The target is the small subunit of exodeoxyribonuclease 7 from Hydrogenophilus.

Target sequence: MRDDTAARTPEAIDRLDFETALKQLEGIVAALESGHLPLEQALTQYETGVRLVHHARTLLQAAEERLVRIESLHRQTAAAENGATRPANESTDDSDDIPF

Starting minibinder sequence: NRRRFRRARRRRRIRRRIVRRLLREMAQLLEPLLPIMERTGDPSPEEIAAMRRRIESIAARLAAA

Folding the sequences together gives this model.
Amino acid sequence: MRDDTAARTPEAIDRLDFETALKQLEGIVAALESGHLPLEQALTQYETGVRLVHHARTLLQAAEERLVRIESLHRQTAAAENGATRPANESTDDSDDIPF
Amino acid sequence: NRRRFRRARRRRRIRRRIVRRLLREMAQLLEPLLPIMERTGDPSPEEIAAMRRRIESIAARLAAA
Repeated sequence: MRDDTAARTPEAIDRLDFETALKQLEGIVAALESGHLPLEQALTQYETGVRLVHHARTLLQAAEERLVRIESLHRQTAAAENGATRPANESTDDSDDIPF
Repeated sequence: NRRRFRRARRRRRIRRRIVRRLLREMAQLLEPLLPIMERTGDPSPEEIAAMRRRIESIAARLAAA
């Protein structure tokens, strides 16, 4: 964000976070919508836009995978907590399985 | 000159296609994000509303393109 040259090269695009990539995509679309770009510049901006989309999609996929792992951990923790606090099968159902 | 008009029409058509393509890709990128944000409750309700407006703006621009 301090350095706008960071978005011009393929290697620089790979370093962008999701919000920055999205903001740059919006800027590219706005420039193309203006109709002021010569055709060669419009195609160059489009190529950059395609790379930004690809990168943003990669980041989103990584975030989704992380979220799935966190949800799996919450299920494991909840299951272990229930098993530890409620040995209901060993205690009878009408006993104080969970005293409270 | 008819050749100039044909080139101008073709450039506008190409530009319009590029714009539509990128807008569609942005919509496809953002639409699955919204339910994730709502389920986690993070970010804030204001940020979720801003993202929803952004998605709606993209859809409106696609319809106009």

Every structure and every effect on binding described here was predicted by computation, and none was measured.

The variant carrying T40S, in the binder's first helix, was predicted to bind much better than the starting design. Thr40 had only grazed the target's Leu67, and Ser40, a methyl group smaller, made no stable contact with the target. Farther along the helix, the binder's Ile18 gained packing against the target's Ala42. The helix may have seated a little differently, but these contacts did not account for so large a gain. The variant became the running best.

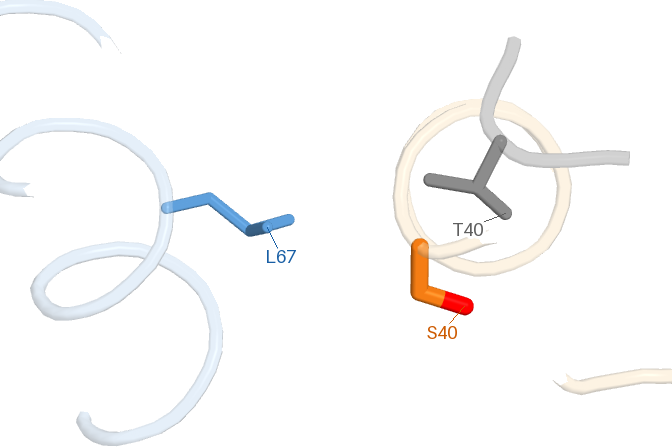
T40S beside the target's Leu67, with the old side chain in gray, the new one in orange and target residues in blue. Throughout, dashed lines are the polar contacts of just the one model drawn; the description keeps to bonds found in a majority of the models.

L22V was predicted to weaken binding sharply. The binder's Leu22, in the middle of the first helix, had rested against the target's Val29, Tyr46 and Gly49. With valine there, the complex could not be modelled with confidence. Valine is also hydrophobic, but it is shorter and branches next to the backbone, so it probably could not fill the same space. The running best kept its leucine.

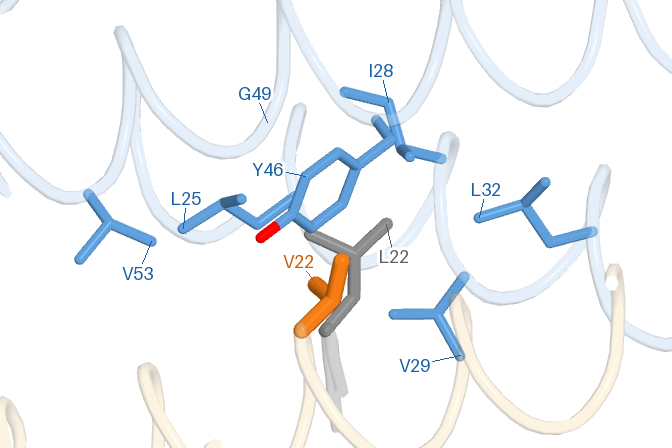
L22V among the target's Leu25, Ile28, Val29, Leu32, Tyr46, Gly49 and Val53.

With R39I, the design was a poorer predicted binder than the running best. The binder's Arg39, late in the first helix, had formed a salt bridge with the target's Glu71. Isoleucine has neither the charge nor the reach for that pairing, and it found no lasting contact in exchange, which likely explained the loss. Arg39 stayed.

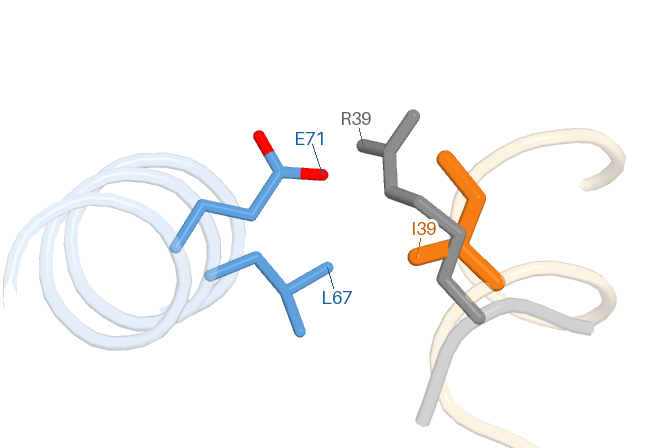
R39I near the target's Leu67 and Glu71.

The L22R variant was predicted to bind far worse and was discarded. Where leucine had packed against the target's Val29, Tyr46 and Gly49, arginine left the binder without a reliable placement. Burying a charged group is costly unless a partner offsets it, and this largely nonpolar patch presumably offered none.

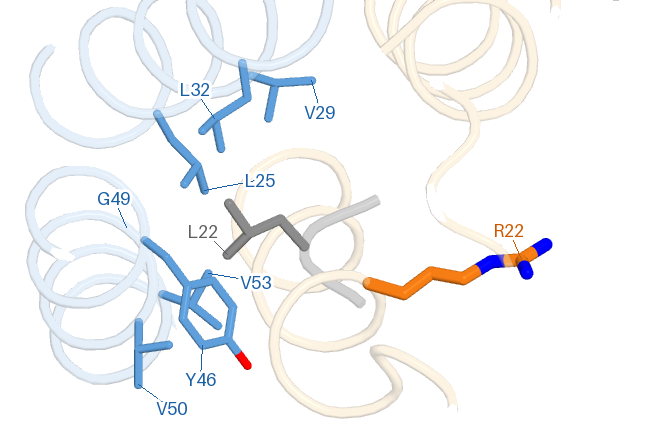
L22R superimposed on the earlier design's pose, with the target's Leu25, Val29, Leu32, Tyr46, Gly49, Val50 and Val53.

I18M left predicted binding about the same. The binder's Ile18, one helical turn before position 22, lay against the target's Leu32, Ala42 and Tyr46, and Met18 met those same residues. This patch seemed to accept either a branched or a flexible, unbranched hydrophobic side chain. The running best retained isoleucine.

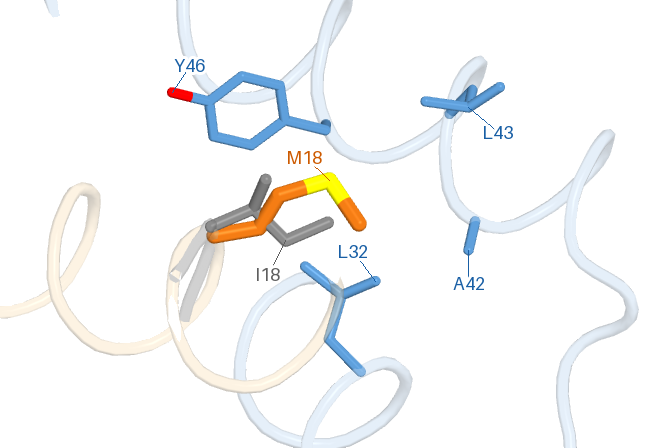
I18M among the target's Leu32, Ala42, Leu43 and Tyr46.

Substitution M26P produced a much poorer predicted binder and was dropped. The binder's Met26 had packed against the target's Leu25 and Glu26, and with proline no dependable bound structure emerged. Proline lacks the backbone NH that a helix uses for hydrogen bonding, and its ring is much shorter than methionine's side chain. Distortion of the first helix, lost packing or both could have been responsible.

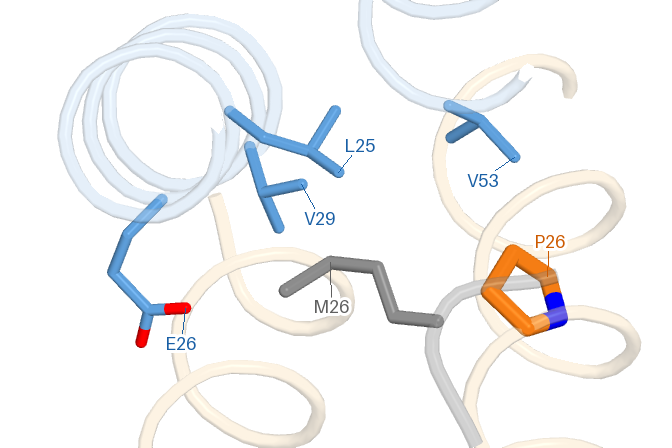
M26P overlaid on the earlier design's pose, with the target's Leu25, Glu26, Val29 and Val53.

L29R was predicted to weaken binding severely. The binder's Leu29, on the same face of the first helix, had nestled among the target's Phe18, Ala56, Arg57 and Leu60. The arginine variant had no convincing binding pose. It would have put a positive charge into a mostly hydrophobic site and next to the target's own arginine, a plausible cause of the decline. Leucine was kept.

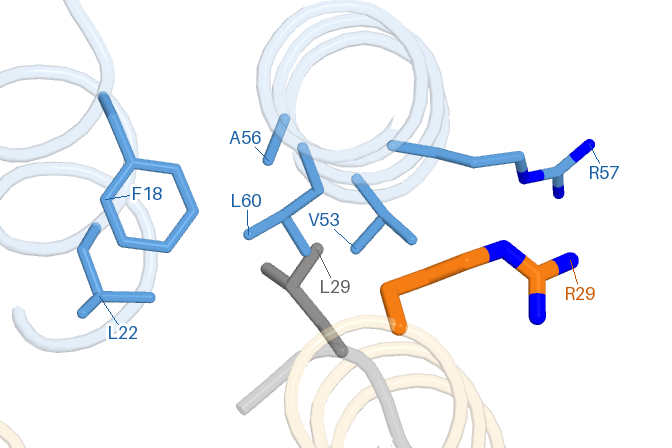
L29R among the target's Phe18, Leu22, Val53, Ala56, Arg57 and Leu60.

The variant with R61N, in the binder's second helix, was predicted to bind much worse than the running best. Arg61 had reached across to form a salt bridge with the target's Glu33, and without it the position of the whole binder became uncertain. Asparagine is polar but short and neutral, so the result suggested that this charge pair helped anchor the second helix. The substitution was not adopted.

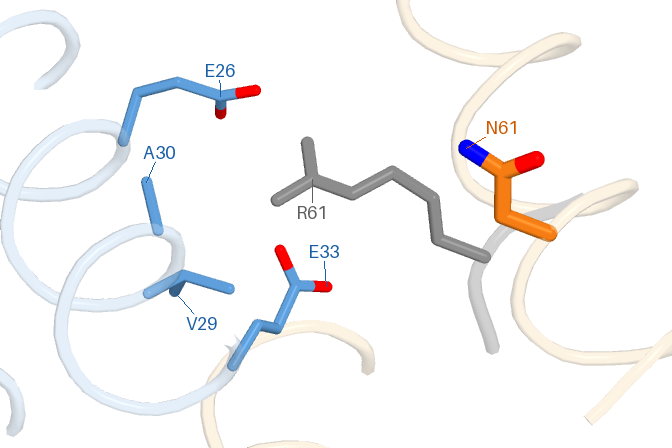
R61N placed on the earlier design's pose, near the target's Glu26, Val29, Ala30 and Glu33.

E25G made no appreciable difference to predicted binding. In the first helix, the binder's Glu25 had packed on the target's Val53 and formed a salt bridge with its Arg57, whereas Gly25 only brushed Val53. Meanwhile, the binder's Arg21 gained a hydrogen bond to the target's Tyr46, and the binder's Leu22 and Leu29 picked up packing on the target's Val50 and Val53, respectively. These gains may have offset the lost salt bridge. Glu25 remained in the running best.

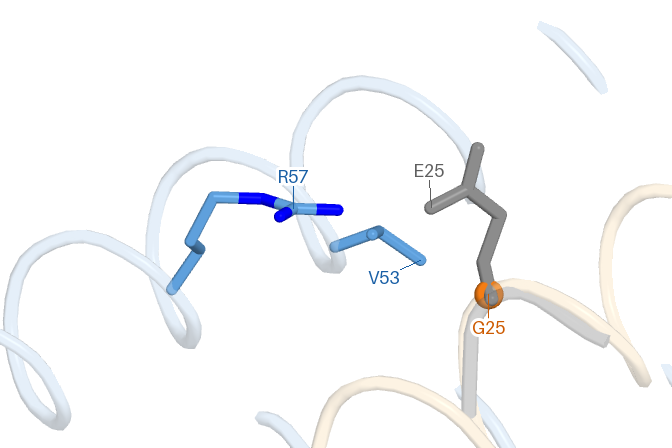
E25G beside the target's Val53 and Arg57.

L22Y gave a far poorer predicted binder and was set aside. Leucine's fit against the target's Val29, Tyr46 and Gly49 again gave way to a complex too uncertain to interpret. A glycine in a target helix leaves a shallow hollow, and tyrosine's rigid ring and hydroxyl may have been too much for it. Taken with valine and arginine, this pointed to a site that required both leucine's shape and its nonpolar character.

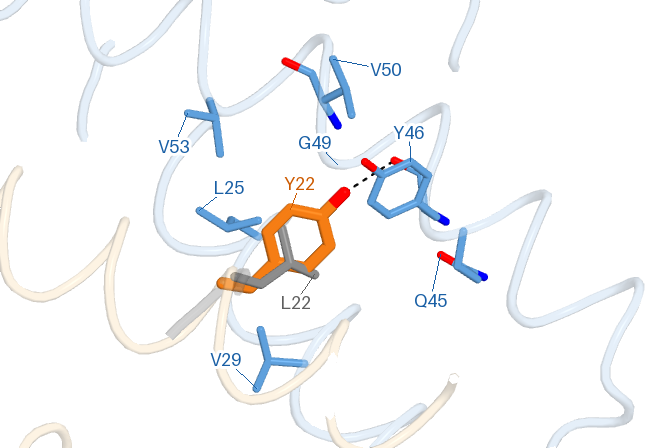
L22Y among the target's Leu25, Val29, Gln45, Tyr46, Gly49, Val50 and Val53.

R61Y was predicted to weaken binding greatly, so the running best kept Arg61. The salt bridge to the target's Glu33 was no longer possible, and no trustworthy pose was obtained. Tyrosine is much larger than asparagine and can also donate a hydrogen bond, yet it fared similarly. Both lack a positive charge, which was the simplest reading of the two results.

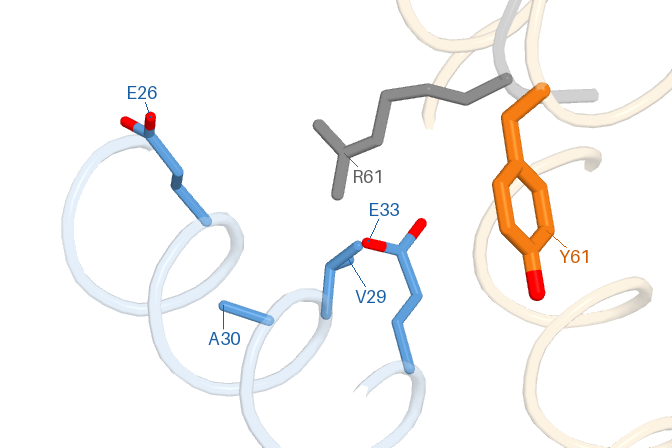
R61Y near the target's Glu26, Val29, Ala30 and Glu33.

The V19I variant was predicted to bind better. Val19, in the binder's first helix, had packed against the target's Leu32 and Glu33, and Ile19 kept the same partners. Isoleucine preserves valine's branching and adds one carbon, so it may have filled the space more snugly, although the contacts alone did not show why it helped. The running best now carried T40S and V19I.

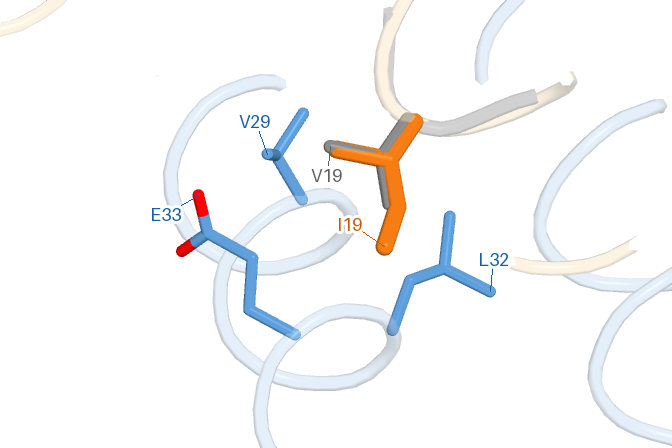
V19I beside the target's Val29, Leu32 and Glu33.

P32H was predicted to strengthen binding. Pro32, within the binder's first helix, had made only glancing contact with the target's Leu60 and Glu64. His32 packed against both and formed a hydrogen bond to Glu64. The binder's Leu29 and Leu33 also gained packing on the target's Leu60, while the binder's Arg54 lost its packing on the target's Leu22. The gain could have come from the new contacts, from relieving the helix of a proline, or from both. P32H joined the running best.

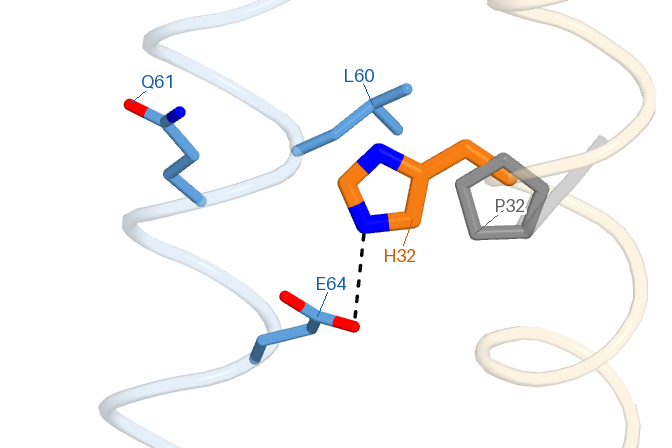
P32H beside the target's Leu60, Gln61 and Glu64.

With M37E, the design was predicted to bind about as well as the running best. The binder's Met37, late in the first helix, had leaned on Phe100 at the end of the target's tail, and Glu37 made no persistent contact. Elsewhere, the binder's Met26 gained packing on the target's Leu22. Either that compensated, or contact with a probably mobile tail was worth little. Methionine was retained.

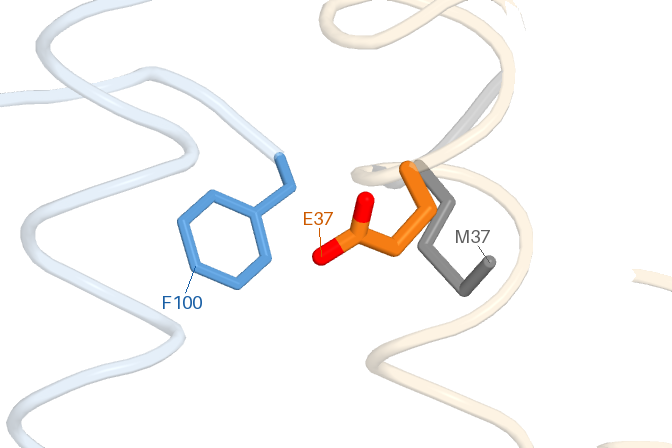
M37E near the target's Phe100.

S40A was neither a better nor a poorer predicted binder. In the running best, the binder's Ser40 had by now come to rest on the target's Leu67, and Ala40 did likewise. The binder's Ile18 lost packing on the target's Leu32 and Ala42, and the binder's Leu29 on the target's Leu60, at no evident cost. Serine's hydroxyl thus seemed dispensable, and its earlier advantage over threonine may have reflected small size or the absence of branching. Ser40 stayed.

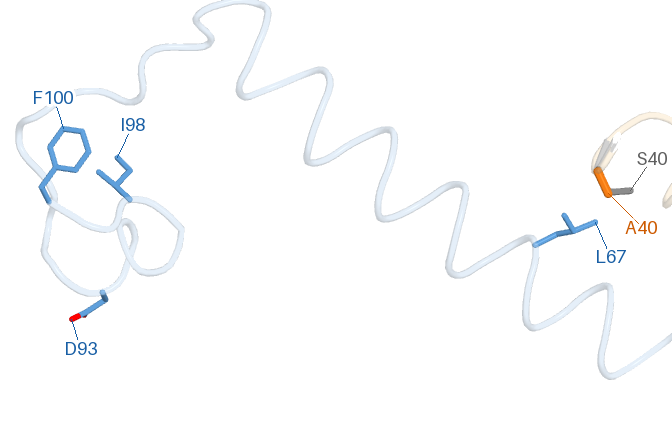
S40A with the target's Leu67, Asp93, Ile98 and Phe100.

Substitution H32D left predicted binding essentially unchanged and was not carried forward. The binder's His32 had packed on the target's Leu60 and Glu64, with a hydrogen bond to the latter. Asp32 instead formed a salt bridge with the target's Arg57. With both an acid and a base nearby, this position could apparently trade one polar partner for another. The result also fitted the idea that part of histidine's benefit came from replacing proline.

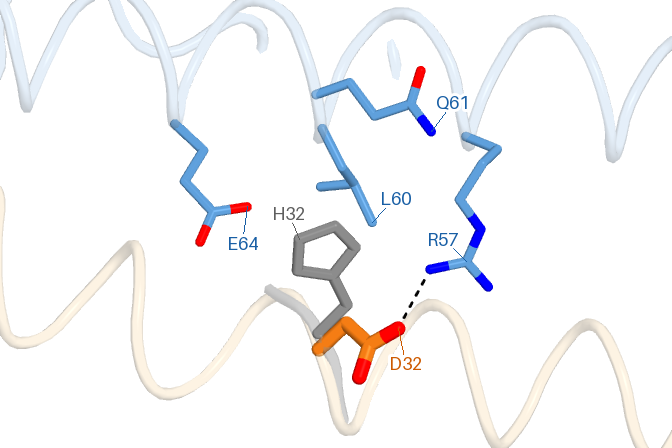
H32D among the target's Arg57, Leu60, Gln61 and Glu64.

The overall best design combined T40S, V19I and P32H. It was predicted to bind much better than the starting design, and its interface was modelled with confidence.

Final sequence: NRRRFRRARRRRRIRRRIIRRLLREMAQLLEHLLPIMERSGDPSPEEIAAMRRRIESIAARLAAA

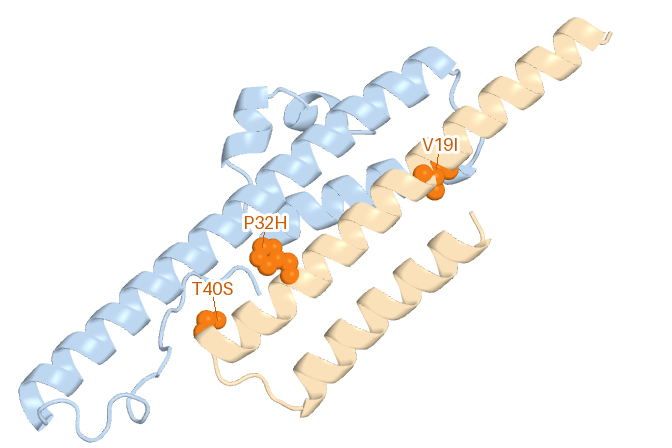
The whole final complex, with the target in pale blue, the binder in pale orange and the side chains that differ from the start as orange spheres.

For this target, the predictions favored a long binder helix laying a hydrophobic stripe across the target's helices. Leucine was preferred at binder position 22, against the target's Val29, Tyr46 and Gly49, and at position 29, against the target's Phe18, Val53, Ala56, Arg57 and Leu60. Methionine suited position 26 between them, though it was compared only with proline. Position 18 accepted isoleucine or methionine, and position 19 favored isoleucine over valine.

Around that stripe, the predictions favored positive charges facing the target's glutamates: the binder's Arg61 paired with the target's Glu33, and in the final design Glu26 too, while the binder's Arg39 paired with the target's Glu71. Position 40 did best with a small, unbranched side chain, serine or alanine, and position 32 with histidine or aspartate able to reach a polar partner. The binder's Glu25 and Met37 could each be replaced at little predicted cost. The changes to avoid were a shorter or bulkier side chain at binder position 22, arginine at 22 or 29, proline at 26 or 32, and loss of the positive charge at 39 or, above all, 61.